The target is a DUF7674 family protein from Flavobacterium sp., possibly a single domain of it.

Target sequence: MKNQITNVYKQAERLAAITKTAIILGNITRAKKCLSVAESLFVSGTKETQNAITNVYVFSISQFIELR

Starting antibody Fv, with heavy (HC) and light (LC) chains each numbered sequentially: VH: EVQLQQSGPELVKPGASVKISCKASGYTFTDYQMNWVKQSHGKSLEWIGDIDPEDGETSYNQKFKARATLTVDKSSSTAYMELRSLTSEDSAVYYCVKMDDMDPDDKDVEVWGTGTTVTVSS VL: DIVMTQSPASLAVSLGQRATISCRASKSLLDDGLQLLHWYQQKPGQPPKLLIYLAYNLESGVPVRFSGSGSGTDFTLNIHPVEEEDVATYYCQHRQPGSVTFGSGTKLEIK

Predicted starting complex, target first:
């Protein structure tokens, strides 16, 4: 149980980092693909995956956009 | 292996247009922006713009916005750059570029096309 | 609106010595902890090739005798030891959404 929870949260952190780097570099196609992956994970994921996307990925991206 | 094969050299008159093709192979064409770069006299490098091959969305350098048009054909994995109202200052080598997304865990190598020489002469 | 100035415009270096190429930007290239400065090599008759991305990182297949340093507005490409195959023009580049800017270039020759 704990390893699965930690894994999905780490995956959400990594996806957020990749998304932010793509945005900063102007790689918009790649950023759109990253956002699509996050959406797919939320729609088809477990409750813990949905929590990871909301609380880590969406929060990180929202904070990143707010600071720019 | 990723390759960007461009169309051959163009000799055109002032006021004409040119359309350059760039055929991509060795990667998923719709996963990366296609960029275009001008190089004058083997020296000055200028970015023209980019296009998202999935939906055709474009961004242009302001210097070229009025005269350049970027398009793609997804079925043939081919990108196109059209430049209108040519002058002698447009004589250059033009490159298509699959730019590196700079992700160390999922990184592909950045690839430049073979180059297309355009000569505008009266 | 970023202007990038390279120096020198050309240099000649003996085989085995160090080549040092400078790139200066009109404003800081730091964004979200990343130095958005990249180095390209263009050998005669070939398209440009990415050497170093994000100031310090070697692209795949690039020899370790190439290295990048600097931050903010001042960046350096070092080549040590210089080899015959390094005869080329070197460009710095900055990227951001909707804008890609190249430096003026530095031509390296062997003396």
């Amino acid at each position: 149980m704990k390893n699965q929870i930690t894994n999905v949260y780490k995956q959400a952190e990594r996806l957020a980092a990749i998304t932010k780097t793509a945005i900063i570099l102007g790689n918009i196609t790649r950023a759109k693909k990253c956002l699509s992956v996050a959406e797919s994970l939320f729609v088809s994921g477990t409750k813990e995956t949905q929590n990871a996307i909301t609380n880590v990925y969406v929060f990180s991206i929202s904070q990143f956009i707010e600071l720019r | 292996e990723v390759q960007l094969q461009q169309s051959g050299p163009e000799l055109v008159k002032p006021g004409a247009s040119v359309k350059i093709s760039c055929k991509a192979s060795g990667y998923t064409f719709t996963d990366y922006q296609m960029n275009w770069v001008k190089q004058s006299h083997g020296k000055s490098l200028e970015w023209i713009g980019d296009i998202d091959p999935e939906d055709g969305e474009t961004s242009y350098n302001q210097k070229f916005k009025a005269r350049a048009t970027l398009t793609v054909d997804k079925s043939s994995s081919t990108a196109y750059m059209e430049l209108r109202s040519l002058t002698s200052e447009d004589s250059a080598v033009y490159y298509c570029v699959k730019m590196d997304d700079m992700d160390p865990d999922d990184k592909d190598v950045e690839v430049w096309g073979t180059g297309t020489t355009v000569t505008v002469s009266s | 609106d970023i202007v990038m100035t390279q120096s020198p415009a050309s240099l000649a270096v003996s085989l085995g010595q160090r080549a040092t190429i400078s790139c200066r930007a009109s404003k800081s290239l730091l964004d979200d902890g990343l130095q958005l400065l990249h180095w390209y090599q263009q050998k005669p008759g070939q398209p440009p090739k990415l050497l170093i991305y994000l100031a310090y990182n070697l692209e795949s297949g690039v020899p370790v005798r190439f290295s990048g340093s600097g931050s903010g507005t001042d960046f350096t490409l070092n080549i040590h030891p210089v080899e015959e195959e390094d005869v080329a023009t070197y460009y710095c580049q900055h990227r951001q959404p909707g804008s890609v800017t190249f430096g003026s270039g530095t031509k390296l020759e062997i003396k």

All structures and outcomes here are computed predictions, not measurements, and only experiments could confirm them.

HC D105, in CDR-H3, grazes target R14. What follows from D to E at position 105?

The calculation has no real preference, so the starting design remains the template on which mutants are built. The longer E105 packs against R14 and forms a salt bridge, without a clear benefit.

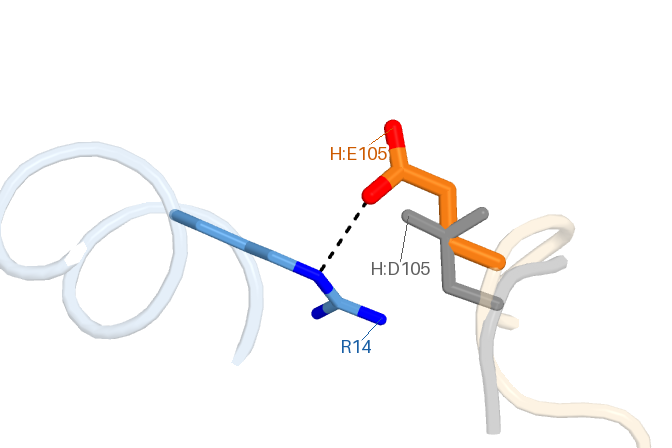
HC D to E at position 105 beside target R14, with the old side chain gray, the new one orange and the target blue. These views use one predicted model apiece and draw its polar contacts as dashes; a bond that most other predictions lack is treated as absent in the text.

HC Q33, in CDR-H1, hydrogen-bonds to the backbone of target G26, I28 and T29, while LC L36 packs against target I24. How does a mutant fare with Q to N at HC position 33 and L to F at LC position 36?

It is strongly disfavored, and no reliable binding pose emerges. Asparagine may fall short of the backbone, or phenylalanine may crowd I24; the pairing leaves both possible.

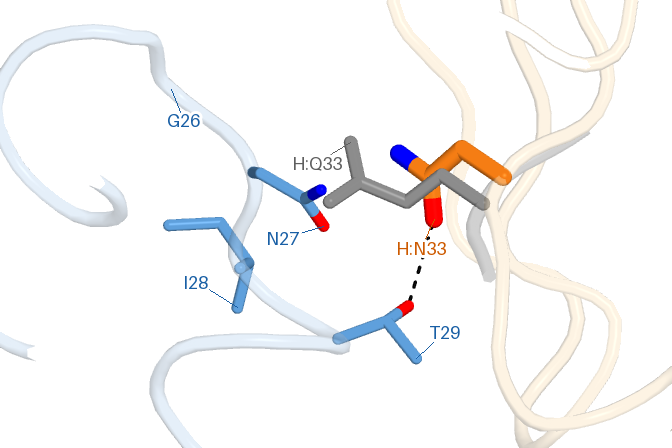
HC Q to N at position 33, with target G26, N27, I28 and T29.

HC Y32 rests against target R30, and LC L34 brushes target T21 and I24. What about Y to L at HC position 32 with L to N at LC position 34?

The calculation disfavors the pair and cannot place it with confidence. Losing an aromatic ring against arginine could matter, as could putting a polar group near I24.

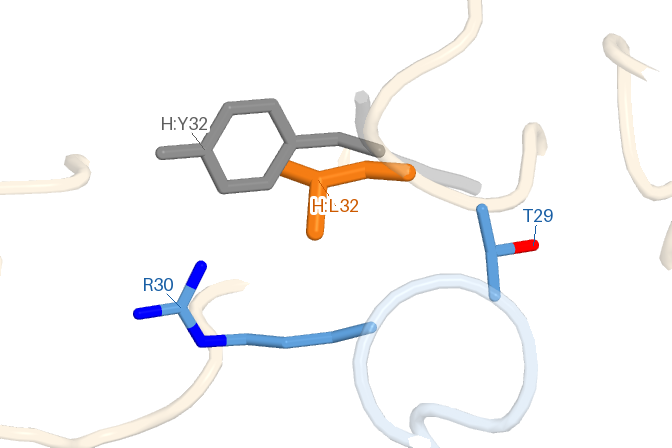
HC Y to L at position 32, with target T29 and R30.

HC D106, in CDR-H3, forms a salt bridge with target R30. What does D to P at position 106 do?

This mutant is heavily disfavored, and its pose is uncertain. Proline removes the charge, but it also restricts the backbone and may distort the loop.

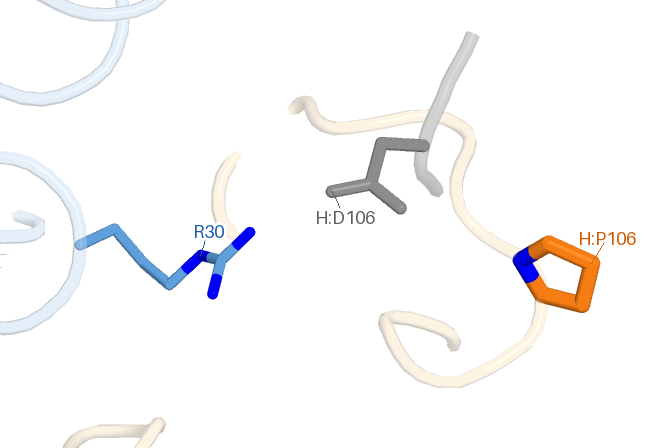
HC D to P at position 106, overlaid on the template's pose, with target R30.

HC D101, in the same loop, packs against target R30 and pairs with its charge. How is D to N at position 101 received?

The calculation favors it, making it the new template. N101 gives up the salt bridge but still packs on R30 and hydrogen-bonds to target N27, while LC L34 settles against target T21. An amide can donate as well as accept hydrogen bonds, which may suit this acid-rich loop better than another charge.

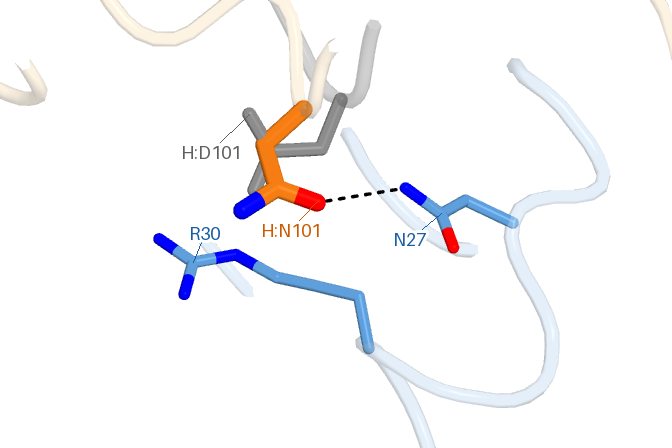
HC D to N at position 101, with target N27 and R30.

HC D50, in CDR-H2, barely reaches target G26, and HC N101 contacts target N27 and R30. What comes of D to K at position 50 plus N to Q at position 101?

Together they are strongly disfavored. K50 hydrogen-bonds to the G26 backbone and Q101 to N27 and R30, but HC Q33 loses its bonds to the G26 and T29 backbone. Either longer side chain may have disturbed it.

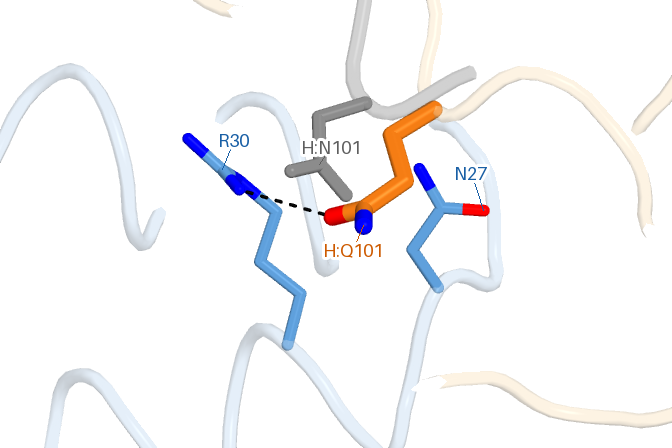
HC N to Q at position 101, with target N27 and R30.

HC D100, in CDR-H3, makes only glancing contact with target N27. What is the effect of D to N at position 100?

The mutation is favored and joins the template. N100 hydrogen-bonds to N27 through its backbone, HC M99 packs on N27, and HC E54 gains a salt bridge with target K33, although HC Q33 lets go of the T29 backbone. Shedding a charge probably helps the loop settle.

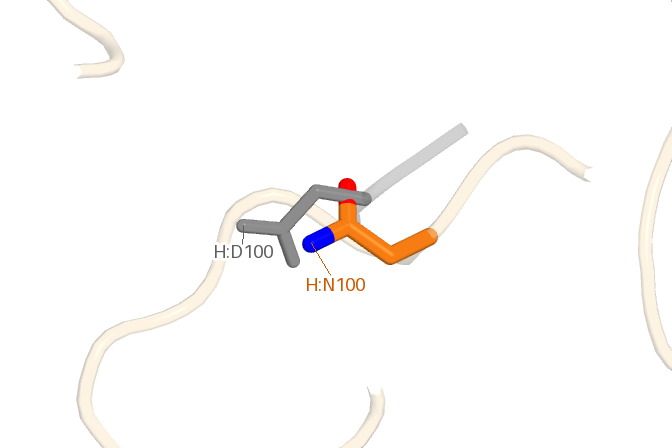
HC D to N at position 100, with no target residue near enough to draw.

HC D55, in CDR-H2, forms a salt bridge with target K32, and LC P97, in CDR-L3, lies against target I24 and G26. Where do D to H at HC position 55 and P to A at LC position 97 lead?

The calculation favors this pair, and both mutations are carried forward. H55 hydrogen-bonds to K32, A97 makes a backbone-to-backbone hydrogen bond with I24, and HC Q33 now bonds to both the backbone and side chain of target T29. Alanine has the backbone NH that proline lacks, a plausible advantage, though neither mutation is tested alone.

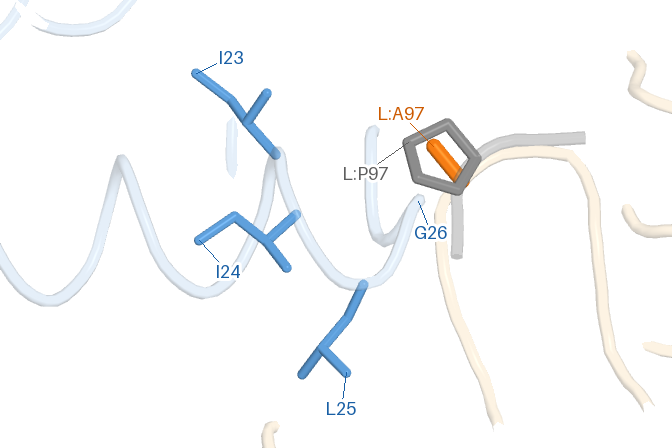
LC P to A at position 97, with target I23, I24, L25 and G26.

LC R95, in CDR-L3, packs against target L25. What happens with R to A at position 95?

The result is sharply disfavored. A95 hardly reaches L25, and HC D52 and E57 lose their packing on target I28. Arginine's long side chain probably covers the leucine and may support neighboring loops.

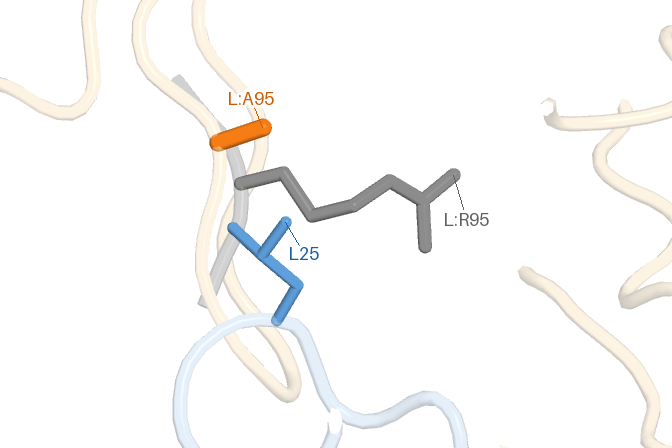
LC R to A at position 95, with target L25.

HC N101 hydrogen-bonds to target N27 and leans on target R30. How does N to L at position 101 compare?

Leucine is disfavored. It keeps the R30 packing but cannot make the N27 bond, and HC D52 and E57 slip off target I28. The amide appears to matter beyond its size.

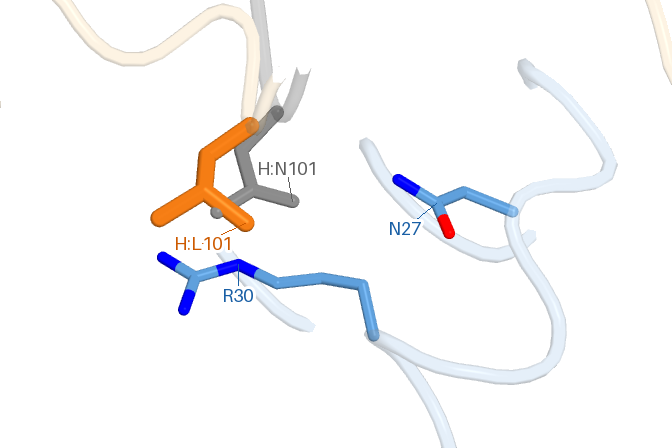
HC N to L at position 101, with target N27 and R30.

HC M102, in CDR-H3, sits against target L25. What does the calculation make of M to I at position 102?

It rates the two about equally, and methionine stays. I102 also packs on L25, suggesting that either hydrophobic shape serves.

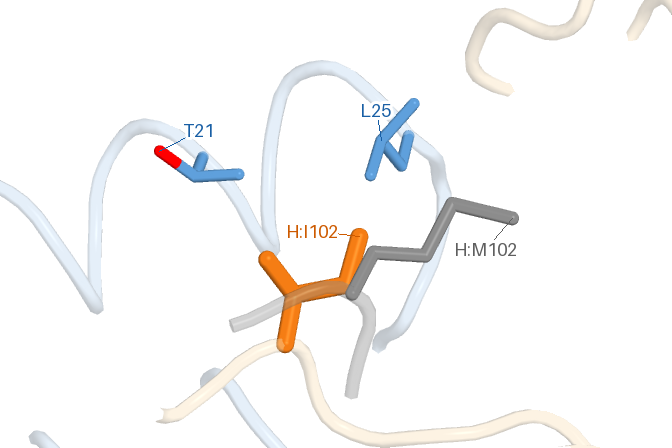
HC M to I at position 102, with target T21 and L25.

In the current template, HC D105 forms a salt bridge with target R14. What results from D to N at position 105?

The mutant is neither favored nor disfavored, so D105 remains. N105 packs on R14 without the bridge, suggesting that charge is optional here. HC D52 and E57 also leave target I28, so that loss alone is unlikely to explain the setbacks at LC 95 and HC 101.

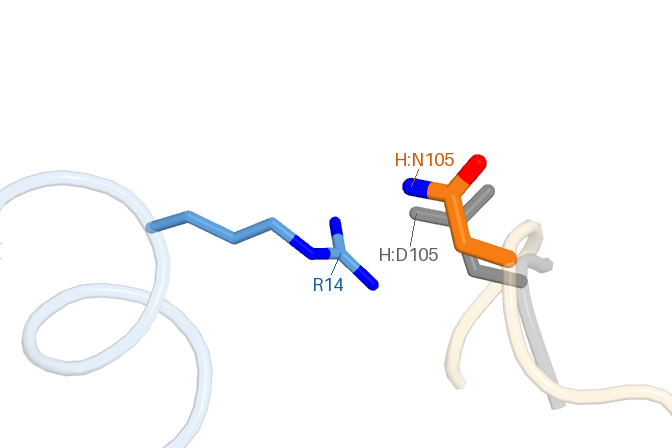
HC D to N at position 105, with target R14.

HC I51, in CDR-H2, skims target T29. How does I to N at position 51 turn out?

The calculation is indifferent, and the template stands. N51 is just as marginal to T29, and losing the I28 packing of HC D52 and E57 again costs little.

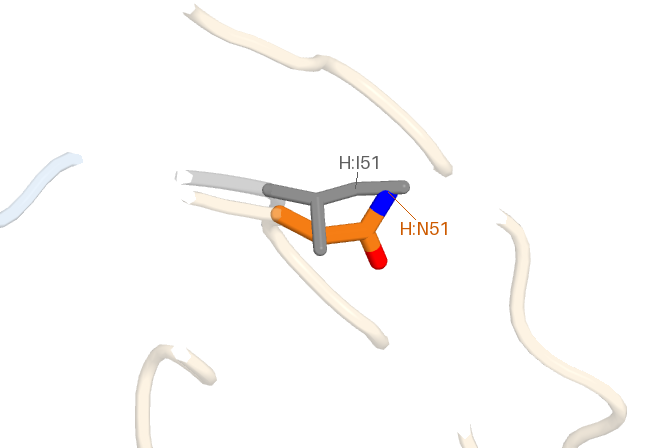
HC I to N at position 51, with no target residue near enough to draw.

Back at LC R95, which lies against target L25, what follows from R to S at position 95?

Serine is strongly disfavored and yields no dependable pose. Like alanine, it is probably too short to fill arginine's space, though lost charge could also contribute.

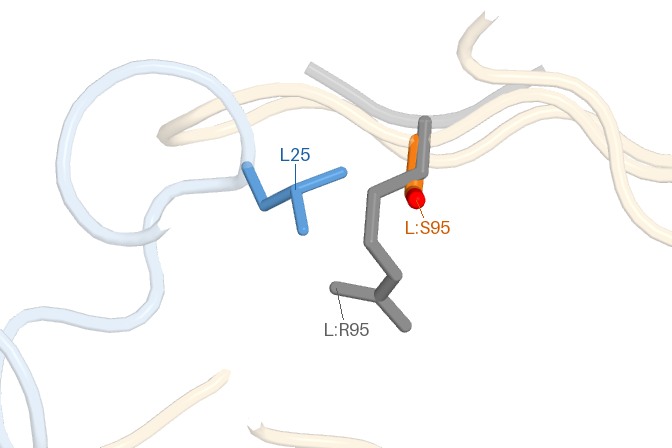
LC R to S at position 95, overlaid on the template's pose, with target L25.

HC D106 now only grazes target R30. What about D to L at position 106?

The calculation sees little difference, and D106 is retained. L106 likewise scarcely meets R30. This suggests that proline's earlier penalty came from backbone restraint, although the template has changed since then.

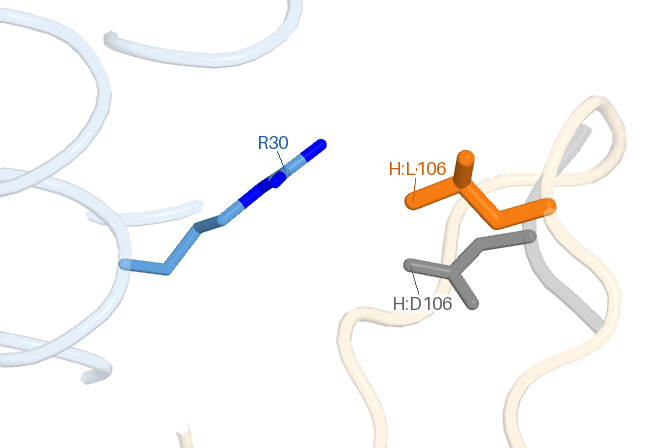
HC D to L at position 106, with target R30.

HC E54, in CDR-H2, pairs with target K33. What does E to D at position 54 bring?

Neither acid is clearly favored, so E54 stays. D54 preserves the salt bridge, probably because lysine is flexible enough to reach it, while HC D52 and E57 come off target I28.

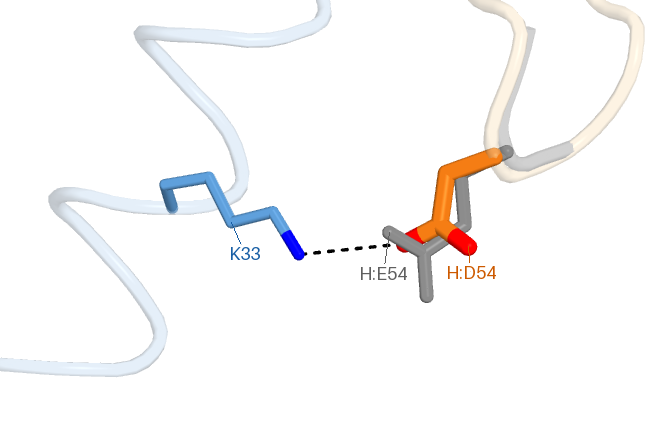
HC E to D at position 54, with target K33.

HC Q33 hydrogen-bonds along target G26, I28 and T29. HC D52 packs on I28 and T29, hydrogen-bonds to T29 and forms a salt bridge with target K32. How do Q to T at position 33 and D to Y at position 52 fare together?

The calculation disfavors them by a wide margin. T33 holds no stable contact, and Y52 merely packs on target N27 and T29. HC M99 leaves N27, and LC D32 shifts from target I24 to K20. New salt bridges, from LC D32 to K20 and HC D106 to target R30, apparently cannot replace the lost polar network.

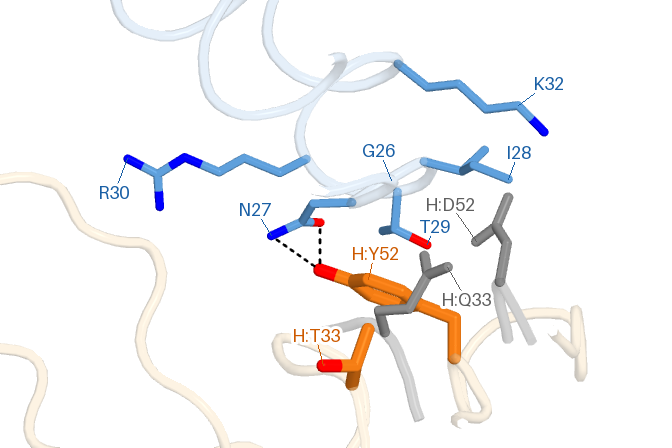
HC D to Y at position 52 and Q to T at position 33, with target G26, N27, I28, T29, R30 and K32.

The best design carries D to H at HC position 55, D to N at HC positions 100 and 101, and P to A at LC position 97. The calculation strongly favors it over the start and models its interface confidently.

Its sequence is: VH: EVQLQQSGPELVKPGASVKISCKASGYTFTDYQMNWVKQSHGKSLEWIGDIDPEHGETSYNQKFKARATLTVDKSSSTAYMELRSLTSEDSAVYYCVKMNNMDPDDKDVEVWGTGTTVTVSS VL: DIVMTQSPASLAVSLGQRATISCRASKSLLDDGLQLLHWYQQKPGQPPKLLIYLAYNLESGVPVRFSGSGSGTDFTLNIHPVEEEDVATYYCQHRQAGSVTFGSGTKLEIK

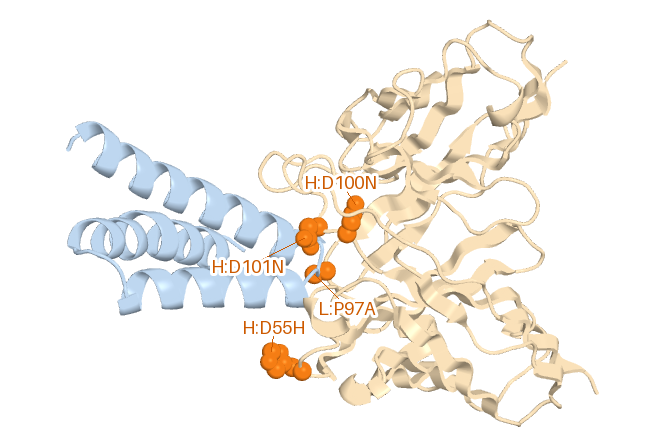
The final complex, with the target pale blue, the binder pale orange and the mutated side chains as orange spheres.

The predictions favor a binder that hydrogen-bonds to the target's G26–N27 loop and the adjoining helix: glutamine at HC 33, neutral asparagines at HC 100 and 101, and aspartate at HC 52, though positions 33 and 52 are only varied in pairs. Target I24 and L25 take hydrophobic cover from LC L36, methionine or isoleucine at HC 102, and the long arginine at LC 95. Alanine at LC 97, favored alongside histidine at HC 55, adds a backbone bond to I24.

Acidic side chains meet target R14, R30, K32, K33 and R68, but an extra salt bridge does not guarantee better predicted binding, and HC 51, 54, 105 and 106 tolerate some change. The predictions argue against small residues at LC 95, proline at HC 106, leucine at HC 101, and combinations that shorten or displace HC Q33.